Engineer: The target is an Rrf2 family transcriptional regulator from Lentisphaerota.

Target sequence: MKISARARYGLRILLDLAANSRDFPRSIKDIAQSQQISVKFISQLVIPLRQAGYIRSIRGSQGGLQMSRRPELITLLNIIETMEGPIRVLDCVSCAKVCPRQDNCRASSIWSGLNACIRDYLQKITLKDILEEKRTGDTAAKSTPPQT

Starting minibinder: HDEKEKKSEENEIGRMLMKELMEILENMLKEAEEEGMNKQELKKIKEAMKKLEKYMKTGNIPKFIRYFIIFLIS

Predicted structure:
């Protein structure tokens, strides 16, 4: 299964843009400060995000990055697969090496079921859902304990 | 019983999945270090690995997987 820092921080770039680039483009420098991601790393992660059509570059002195697709139309599965390629849990377990007839078929069926469950779970979560949960969670966390 | 054999096989597959997900976190930590992430980001990854290792030791596959996904989106 391929999940790396690219998926995690690609998600953070999209969250920053969804929250902050509605009216004006957002500079890579501002994203780097907000998300604590190096400018070099952001520049690498932007490429597949642009190719997927999630963000666009705006030229000029007031240029930067901006969302080009509505956050409710981008799923967590979309983001992970954009950054890493298709999720394949079964590629990590070679059915041919153990028992290709019975145990491999049964093990492959269980892994296929898990892969489908993981994909279905990730497909149900949108960038908008994460943005709203993160905003609500941040507000609740800041307002919950009085500091003494 | 068929239930016992099925559960034993699911536990073995679950252990293999947990090991693979831990390797993913280890590689993510290395990648974050190479990309110069600050100490707070590295600490988040290290703390997630600690908590997931706890679930791996107790064999709590569902909590392990759930926490891994929560960490990924955090």
């Amino acid at each position: 299964m391929k999940i790396s820092a690219r998926a995690r921080y690609g998600l953070r770039i999209l969250l920053d843009l969804a929250a902050n680039s509605r009216d004006f483009p957002r500079s890579i420098k501002d994203i780097a400060q907000s998300q604590q991601i190096s400018v070099k790393f952001i520049s690498q992660l932007v490429i597949p995000l642009r190719q997927a059509g999630y963000i666009r570059s705006i030229r000029g002195s007031q240029g930067g990055l901006q969302m080009s697709r509505r956050p409710e139309l981008i799923t967590l599965l979309n983001i992970i697969e954009t950054m890493e390629g298709p999720i394949r849990v079964l590629d990590c377990v070679s059915c041919a090496k153990v028992c290709p007839r019975q145990d491999n078929c049964r093990a492959s069926s269980i892994w296929s079921g898990l892969n489908a469950c993981i994909r279905d779970y990730l497909q149900k979560i949108t960038l908008k859902d994460i943005l709203e949960e993160k905003r609500t969670g941040d507000t609740a966390a800041k307002s919950t304990p009085p500091q003494t | 019983h068929d239930e016992k054999e099925k559960k034993s096989e699911e536990n073995e597959i679950g252990r293999m999945l947990m090991k693979e997900l831990m390797e993913i976190l280890e590689n993510m930590l290395k990648e974050a270090e190479e990309e110069g992430m600050n100490k707070q980001e590295l600490k988040k990854i290290k703390e997630a690995m600690k908590k997931l290792e706890k679930y791996m030791k107790t064999g709590n596959i569902p909590k392990f997987i759930r926490y891994f996904i929560i960490f990924l989106i955090s």

Analyst: All structures and binding outcomes here are computed, not measured.

Engineer: What does E31->L/E41->Y do, in the binder's first and second helices?

Analyst: It underperforms the start in silico. Binder E31 hydrogen-bonds to the backbone of target A5, while E41 forms salt bridges with target R8 and R12 and a hydrogen bond with Y9. The variant has no reliable pose, possibly because neither new side chain can complement the arginines' charge.

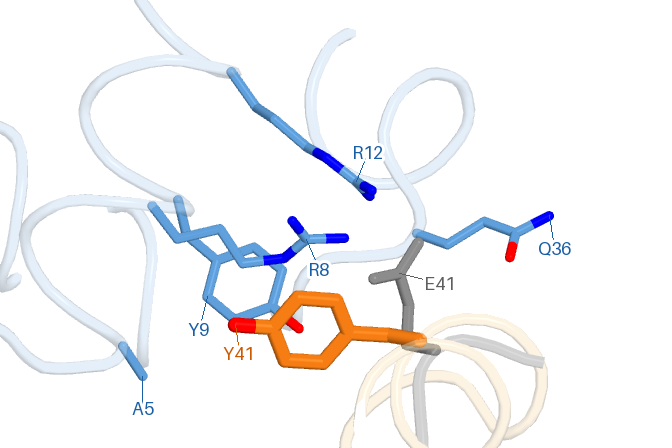
E41->Y on the earlier pose, old side chain gray and new orange, with target R8, Y9 and R12 in blue. These views use one predicted model apiece and draw its polar contacts as dashes; the text follows the consensus of the predictions, so the two can differ.

Engineer: And M28->W, in the first helix?

Analyst: This also underperforms the start. Binder M28 lies against target S4, A5 and R8. With tryptophan the placement is uncertain, suggesting that a bulky, rigid ring fits poorly there.

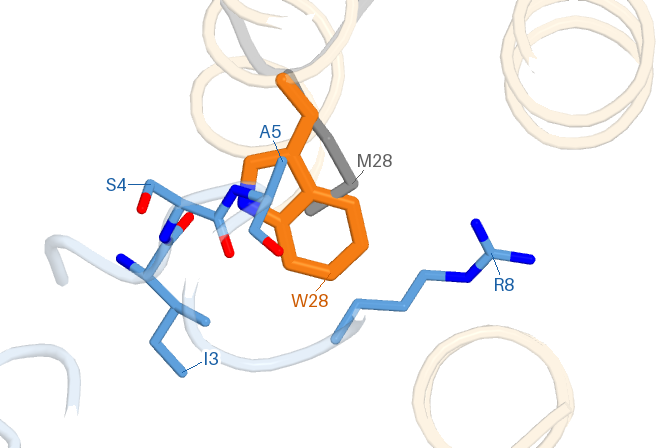
M28->W beside target S4, A5 and R8.

Engineer: How about Q40->N/F68->I, in the second and third helices?

Analyst: The pair underperforms, so the start remains the running best. Binder Q40 has no lasting target contact and F68 only grazes target I3, so the contacts don't explain why the pose becomes unreliable.

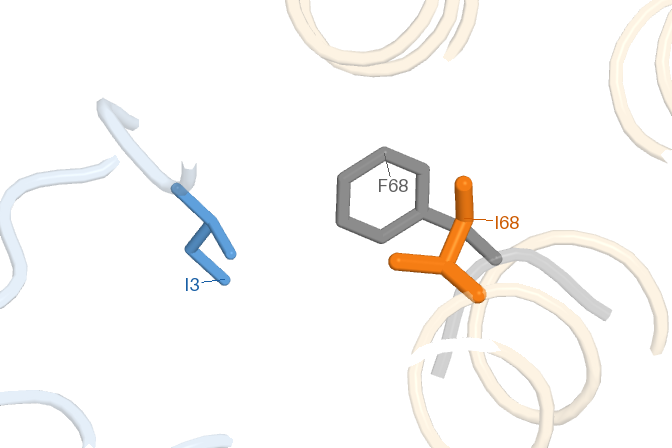
F68->I beside target I3.

Engineer: What about L21->Y/N38->P, in the first helix and the following loop?

Analyst: It outperforms the start in silico and becomes the running best. Binder L21 brushes target M1, and Y21 brushes I118 too. P38 trades a hydrogen bond to target Q36 for packing, and binder F68 now rests on target I3. Proline may stiffen the loop, but either replacement could be responsible.

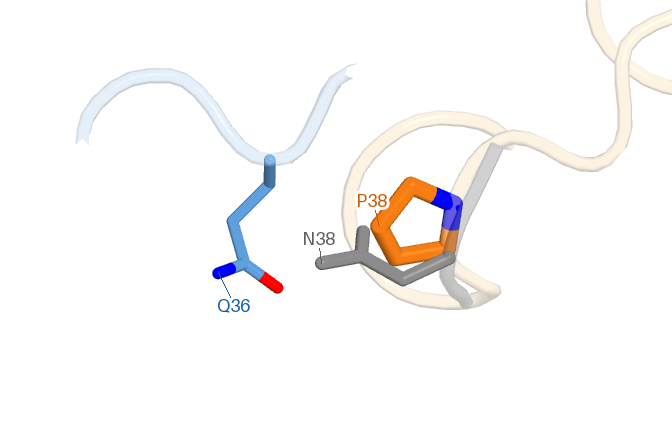
N38->P beside target Q36.

Engineer: From there, what happens with E41->D/F71->N?

Analyst: It underperforms by a wide margin, without a dependable pose. Aspartate keeps binder E41's charge but may be too short for target R8, Y9 and R12. Asparagine also removes the third-helix ring that lies against target R8, so the cause is ambiguous.

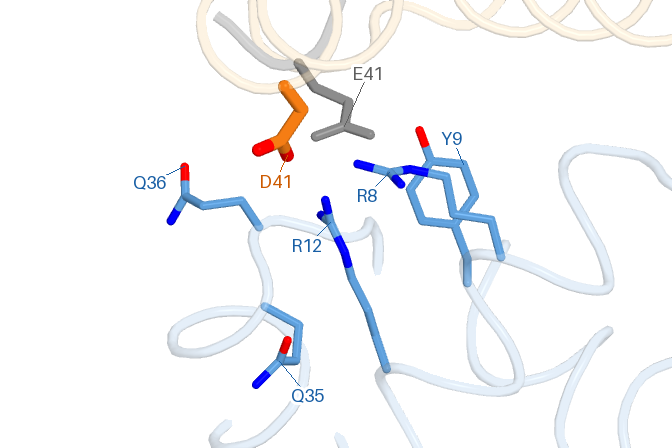
E41->D on the earlier pose, near target R8, Y9 and R12.

Engineer: How does I69->L/I73->V fare, in the third helix?

Analyst: It underperforms the running best. Binder position 69 keeps target Y121 but loses L122. Position 73 still meets target L11, L76 and I130 but loses its backbone hydrogen bond to K134. Shape seems to matter here, beyond being hydrophobic.

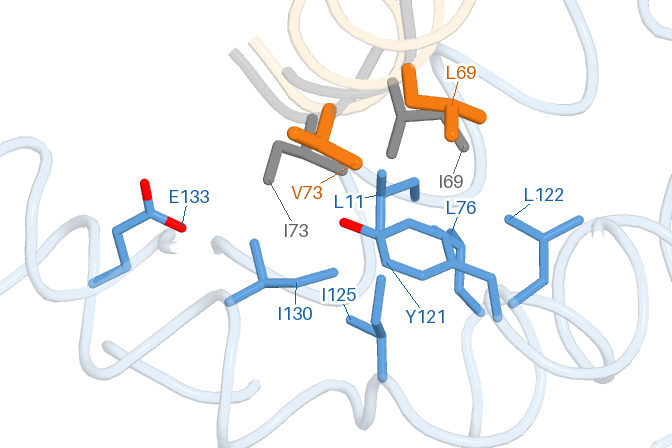
I69->L/I73->V among target L11, L76, Y121, L122 and I130.

Engineer: And L72->N, in the same helix?

Analyst: That variant heavily underperforms in silico. Binder L72 nestles against target I3, R8 and I80, and with asparagine no clear pose emerges. A polar amide probably suits this largely nonpolar site poorly.

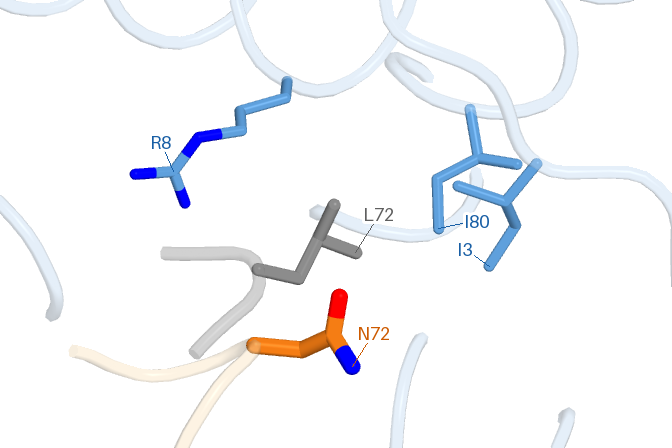
L72->N on the earlier pose, with target I3, R8 and I80.

Engineer: What comes of E10->K/I73->L, near opposite ends of the binder?

Analyst: The running best outperforms it. Binder E10's faint touch on target I110 disappears with lysine. L73 keeps target L76 and I130 but loses L11 and the bond to K134, while binder I69 loses target L122. Isoleucine's branching may fit better, though its effect isn't isolated.

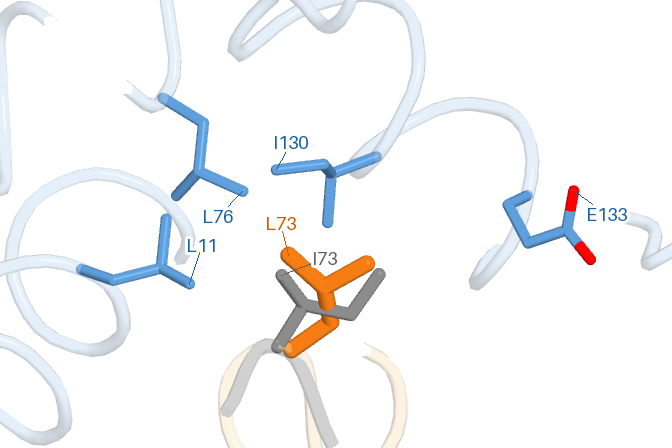
I73->L near target L11, L76 and I130.

Engineer: What about E35->P/F71->M?

Analyst: It underperforms severely and cannot be placed reliably. Binder E35 leans on target F41, and binder F71 on target R8. Proline could distort the first helix, or methionine could substitute poorly for the ring.

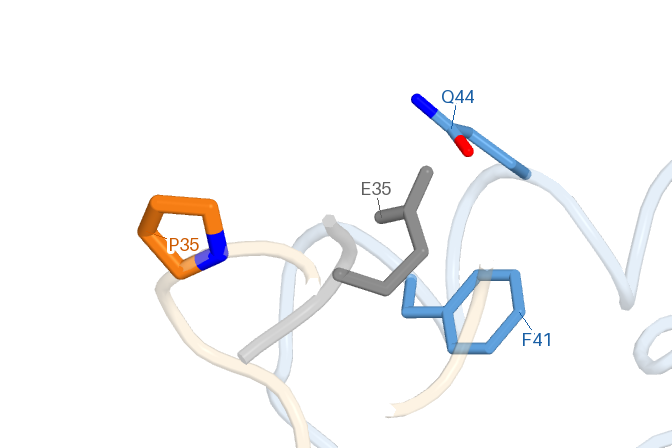
E35->P on the earlier pose, near target F41 and Q44.

Engineer: And I24->N, in the first helix?

Analyst: This outperforms the running best in silico and is carried forward. Binder I24 packs against target I3, whereas N24 hydrogen-bonds to the backbone of target M1. Binder E20 gains a bond to that backbone too, although binder S74 loses one to target R8. A small amide plausibly suits the free backbone groups of this target loop.

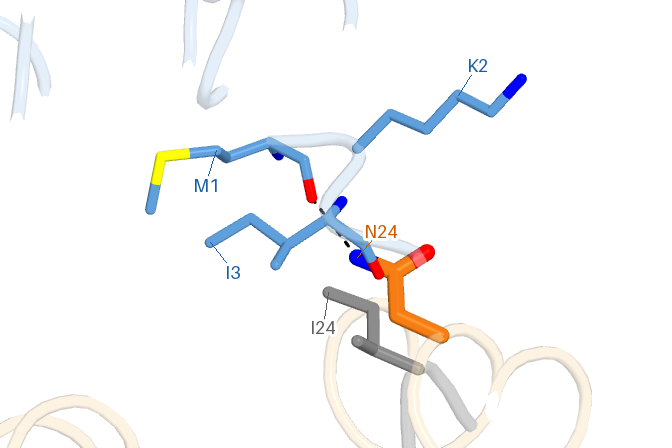
I24->N beside target M1, K2 and I3.

Engineer: What does E20->I/I65->L do, in the first and third helices?

Analyst: It performs about level with the running best and isn't kept. Binder I20 gives up the bond to target M1 for glancing contacts with M1, V89 and L90. L65 loses isoleucine's packing against target P146. The effects could be small or could cancel.

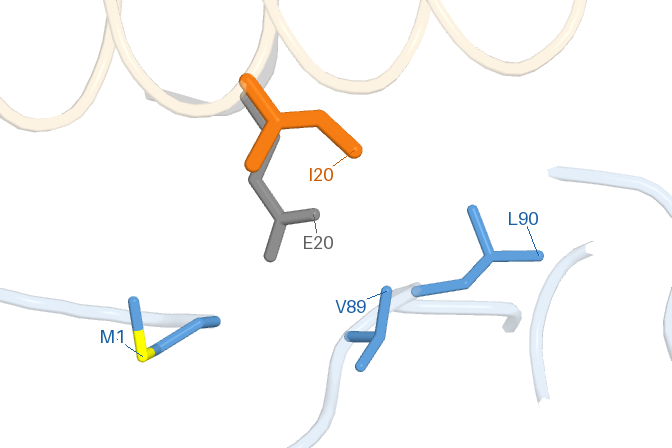
E20->I near target M1, V89 and L90.

Engineer: How about R66->Y/F71->L, both in the third helix?

Analyst: The variant greatly underperforms. Binder R66 and F71 lie against target P145 and R8 respectively, and afterward the pose is uncertain. Every F71 replacement so far accompanies a large drop, hinting that the ring matters, but none comes alone.

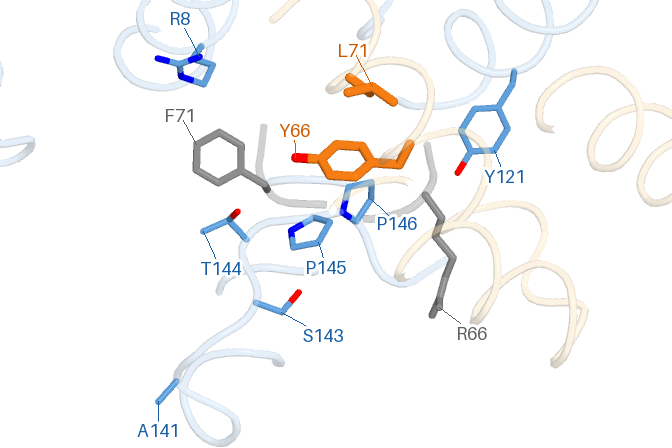
R66->Y/F71->L with target R8, Y121 and P145.

Engineer: And I13->Q, in the first helix?

Analyst: In silico it underperforms sharply, with no trustworthy pose. Binder I13 sits against target I110 and W111, a hydrophobic surface that polar glutamine probably covers poorly.

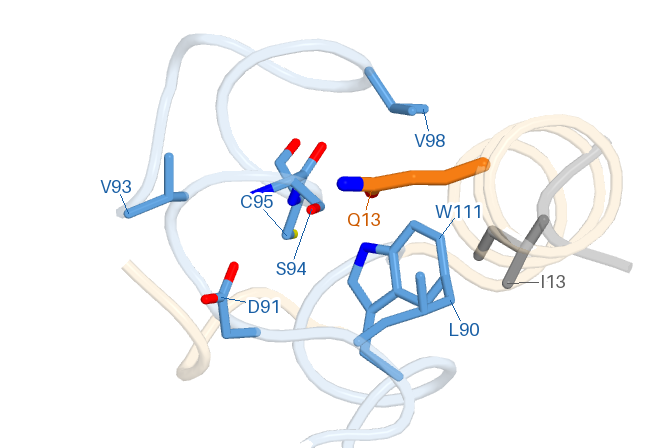
I13->Q on the earlier pose, near target L90, V93 and W111.

Engineer: What happens with I70->W/L72->W, in the third helix?

Analyst: It underperforms by a lot. Binder I70 only skims target S143, whereas W70 bonds to the K142 backbone and packs along T144 to P146. W72 keeps leucine's packing partners and adds target A7, L11 and L76, but loses a backbone hydrogen bond to R8. Binder K63, R66 and Y67 also gain contacts with the target's tail. These gains don't explain the drop, though crowding at position 72 might.

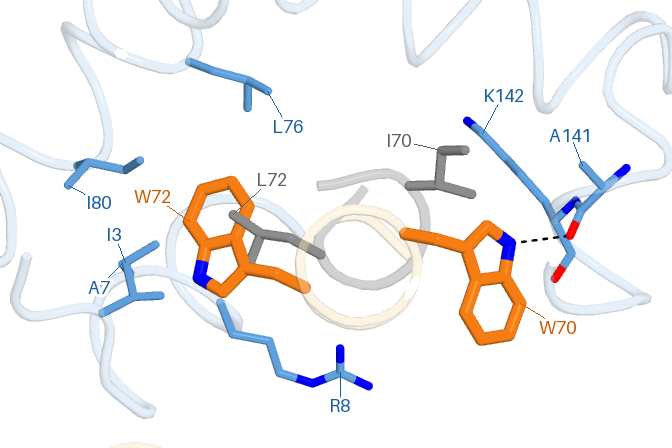
I70->W/L72->W with target I3, A7, R8, L76, I80 and K142.

Engineer: How does E20->V/K44->E do?

Analyst: It strongly underperforms, leaving no convincing pose. Valine cannot make binder E20's side-chain bond to target M1. Binder K44, in the second helix, sits near target R8 and R12, so reversing its charge looks helpful, yet this pair shows no benefit.

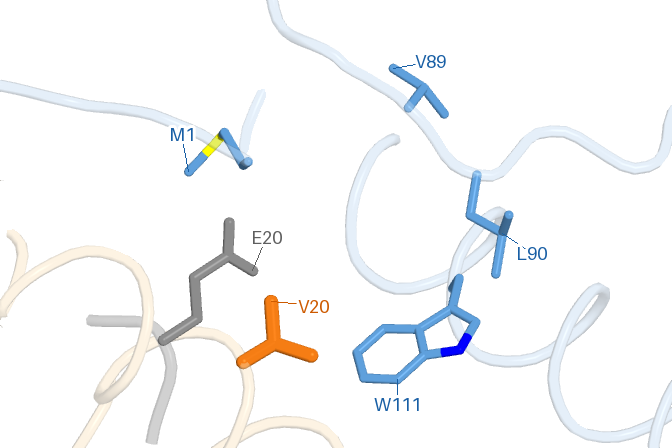
E20->V near target M1, V89, L90 and W111.

Engineer: And N24->K?

Analyst: The running best far outperforms it. Binder N24 bonds to the backbone of target M1, and with lysine the placement becomes doubtful. Since isoleucine also supports a pose, length or positive charge is the likely problem.

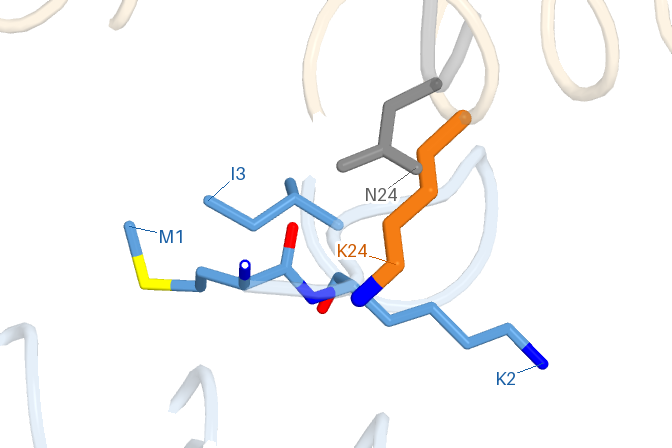
N24->K on the earlier pose, beside target M1, K2 and I3.

Engineer: What about E20->I/R66->K?

Analyst: It outperforms the running best by a wide margin in silico, and both replacements are kept. Binder I20 exchanges the bond to target M1 for packing against W111, while K66 gives up arginine's contact with target P145. Better hydrophobic coverage of W111 may help. However, E20->I brings no gain alongside I65->L, so it cannot take the credit alone.

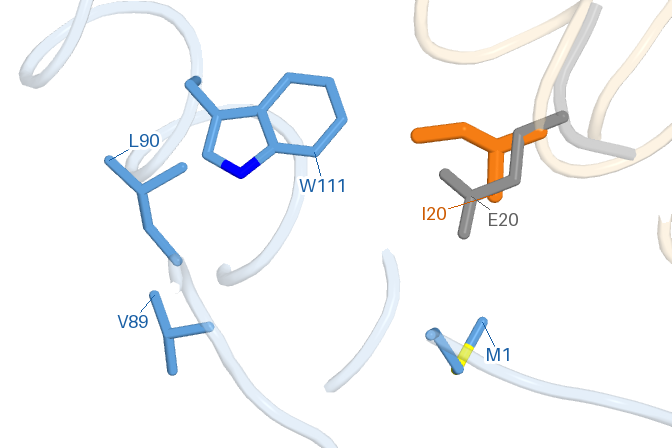
E20->I with target M1, V89, L90 and W111.

Engineer: Which design is best overall?

Analyst: The one carrying E20->I/L21->Y/I24->N/N38->P/R66->K. It far outperforms the start in silico, with a confidently predicted interface.

Final sequence: HDEKEKKSEENEIGRMLMKIYMENLENMLKEAEEEGMPKQELKKIKEAMKKLEKYMKTGNIPKFIKYFIIFLIS

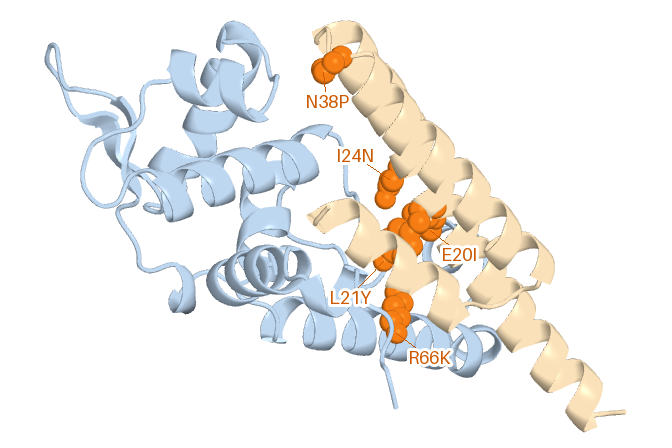
The final complex, target pale blue and binder pale orange, with side chains that differ from the start as orange spheres.

Engineer: So what does this target want from a binder?

Analyst: The predictions favor hydrophobic coverage of two surfaces. In the binder's first helix, I13, L17 and I20 gather around target W111, with Y21 against target M1 and I118. In the third helix, L72 meets target I3 and I80, I69 meets target Y121 and L122, and I73 meets target L11, L76 and I130. Single replacements support I13 and L72 most directly.

Along the target's N-terminal stretch, the predictions favor a small amide at binder position 24 for the M1 backbone, and methionine over tryptophan at 28. They also appear to favor binder E41 facing target R8, Y9 and R12, and binder F71 against target R8, though that evidence comes from paired replacements.

They disfavor polar amides at binder positions 13 and 72, lysine at 24 and, less certainly, proline at 35 or reshaped side chains at 69 and 73. Avoid adding bulk merely to gain contacts: tryptophans at 70 and 72 together touch more of the target, yet are predicted to do far worse.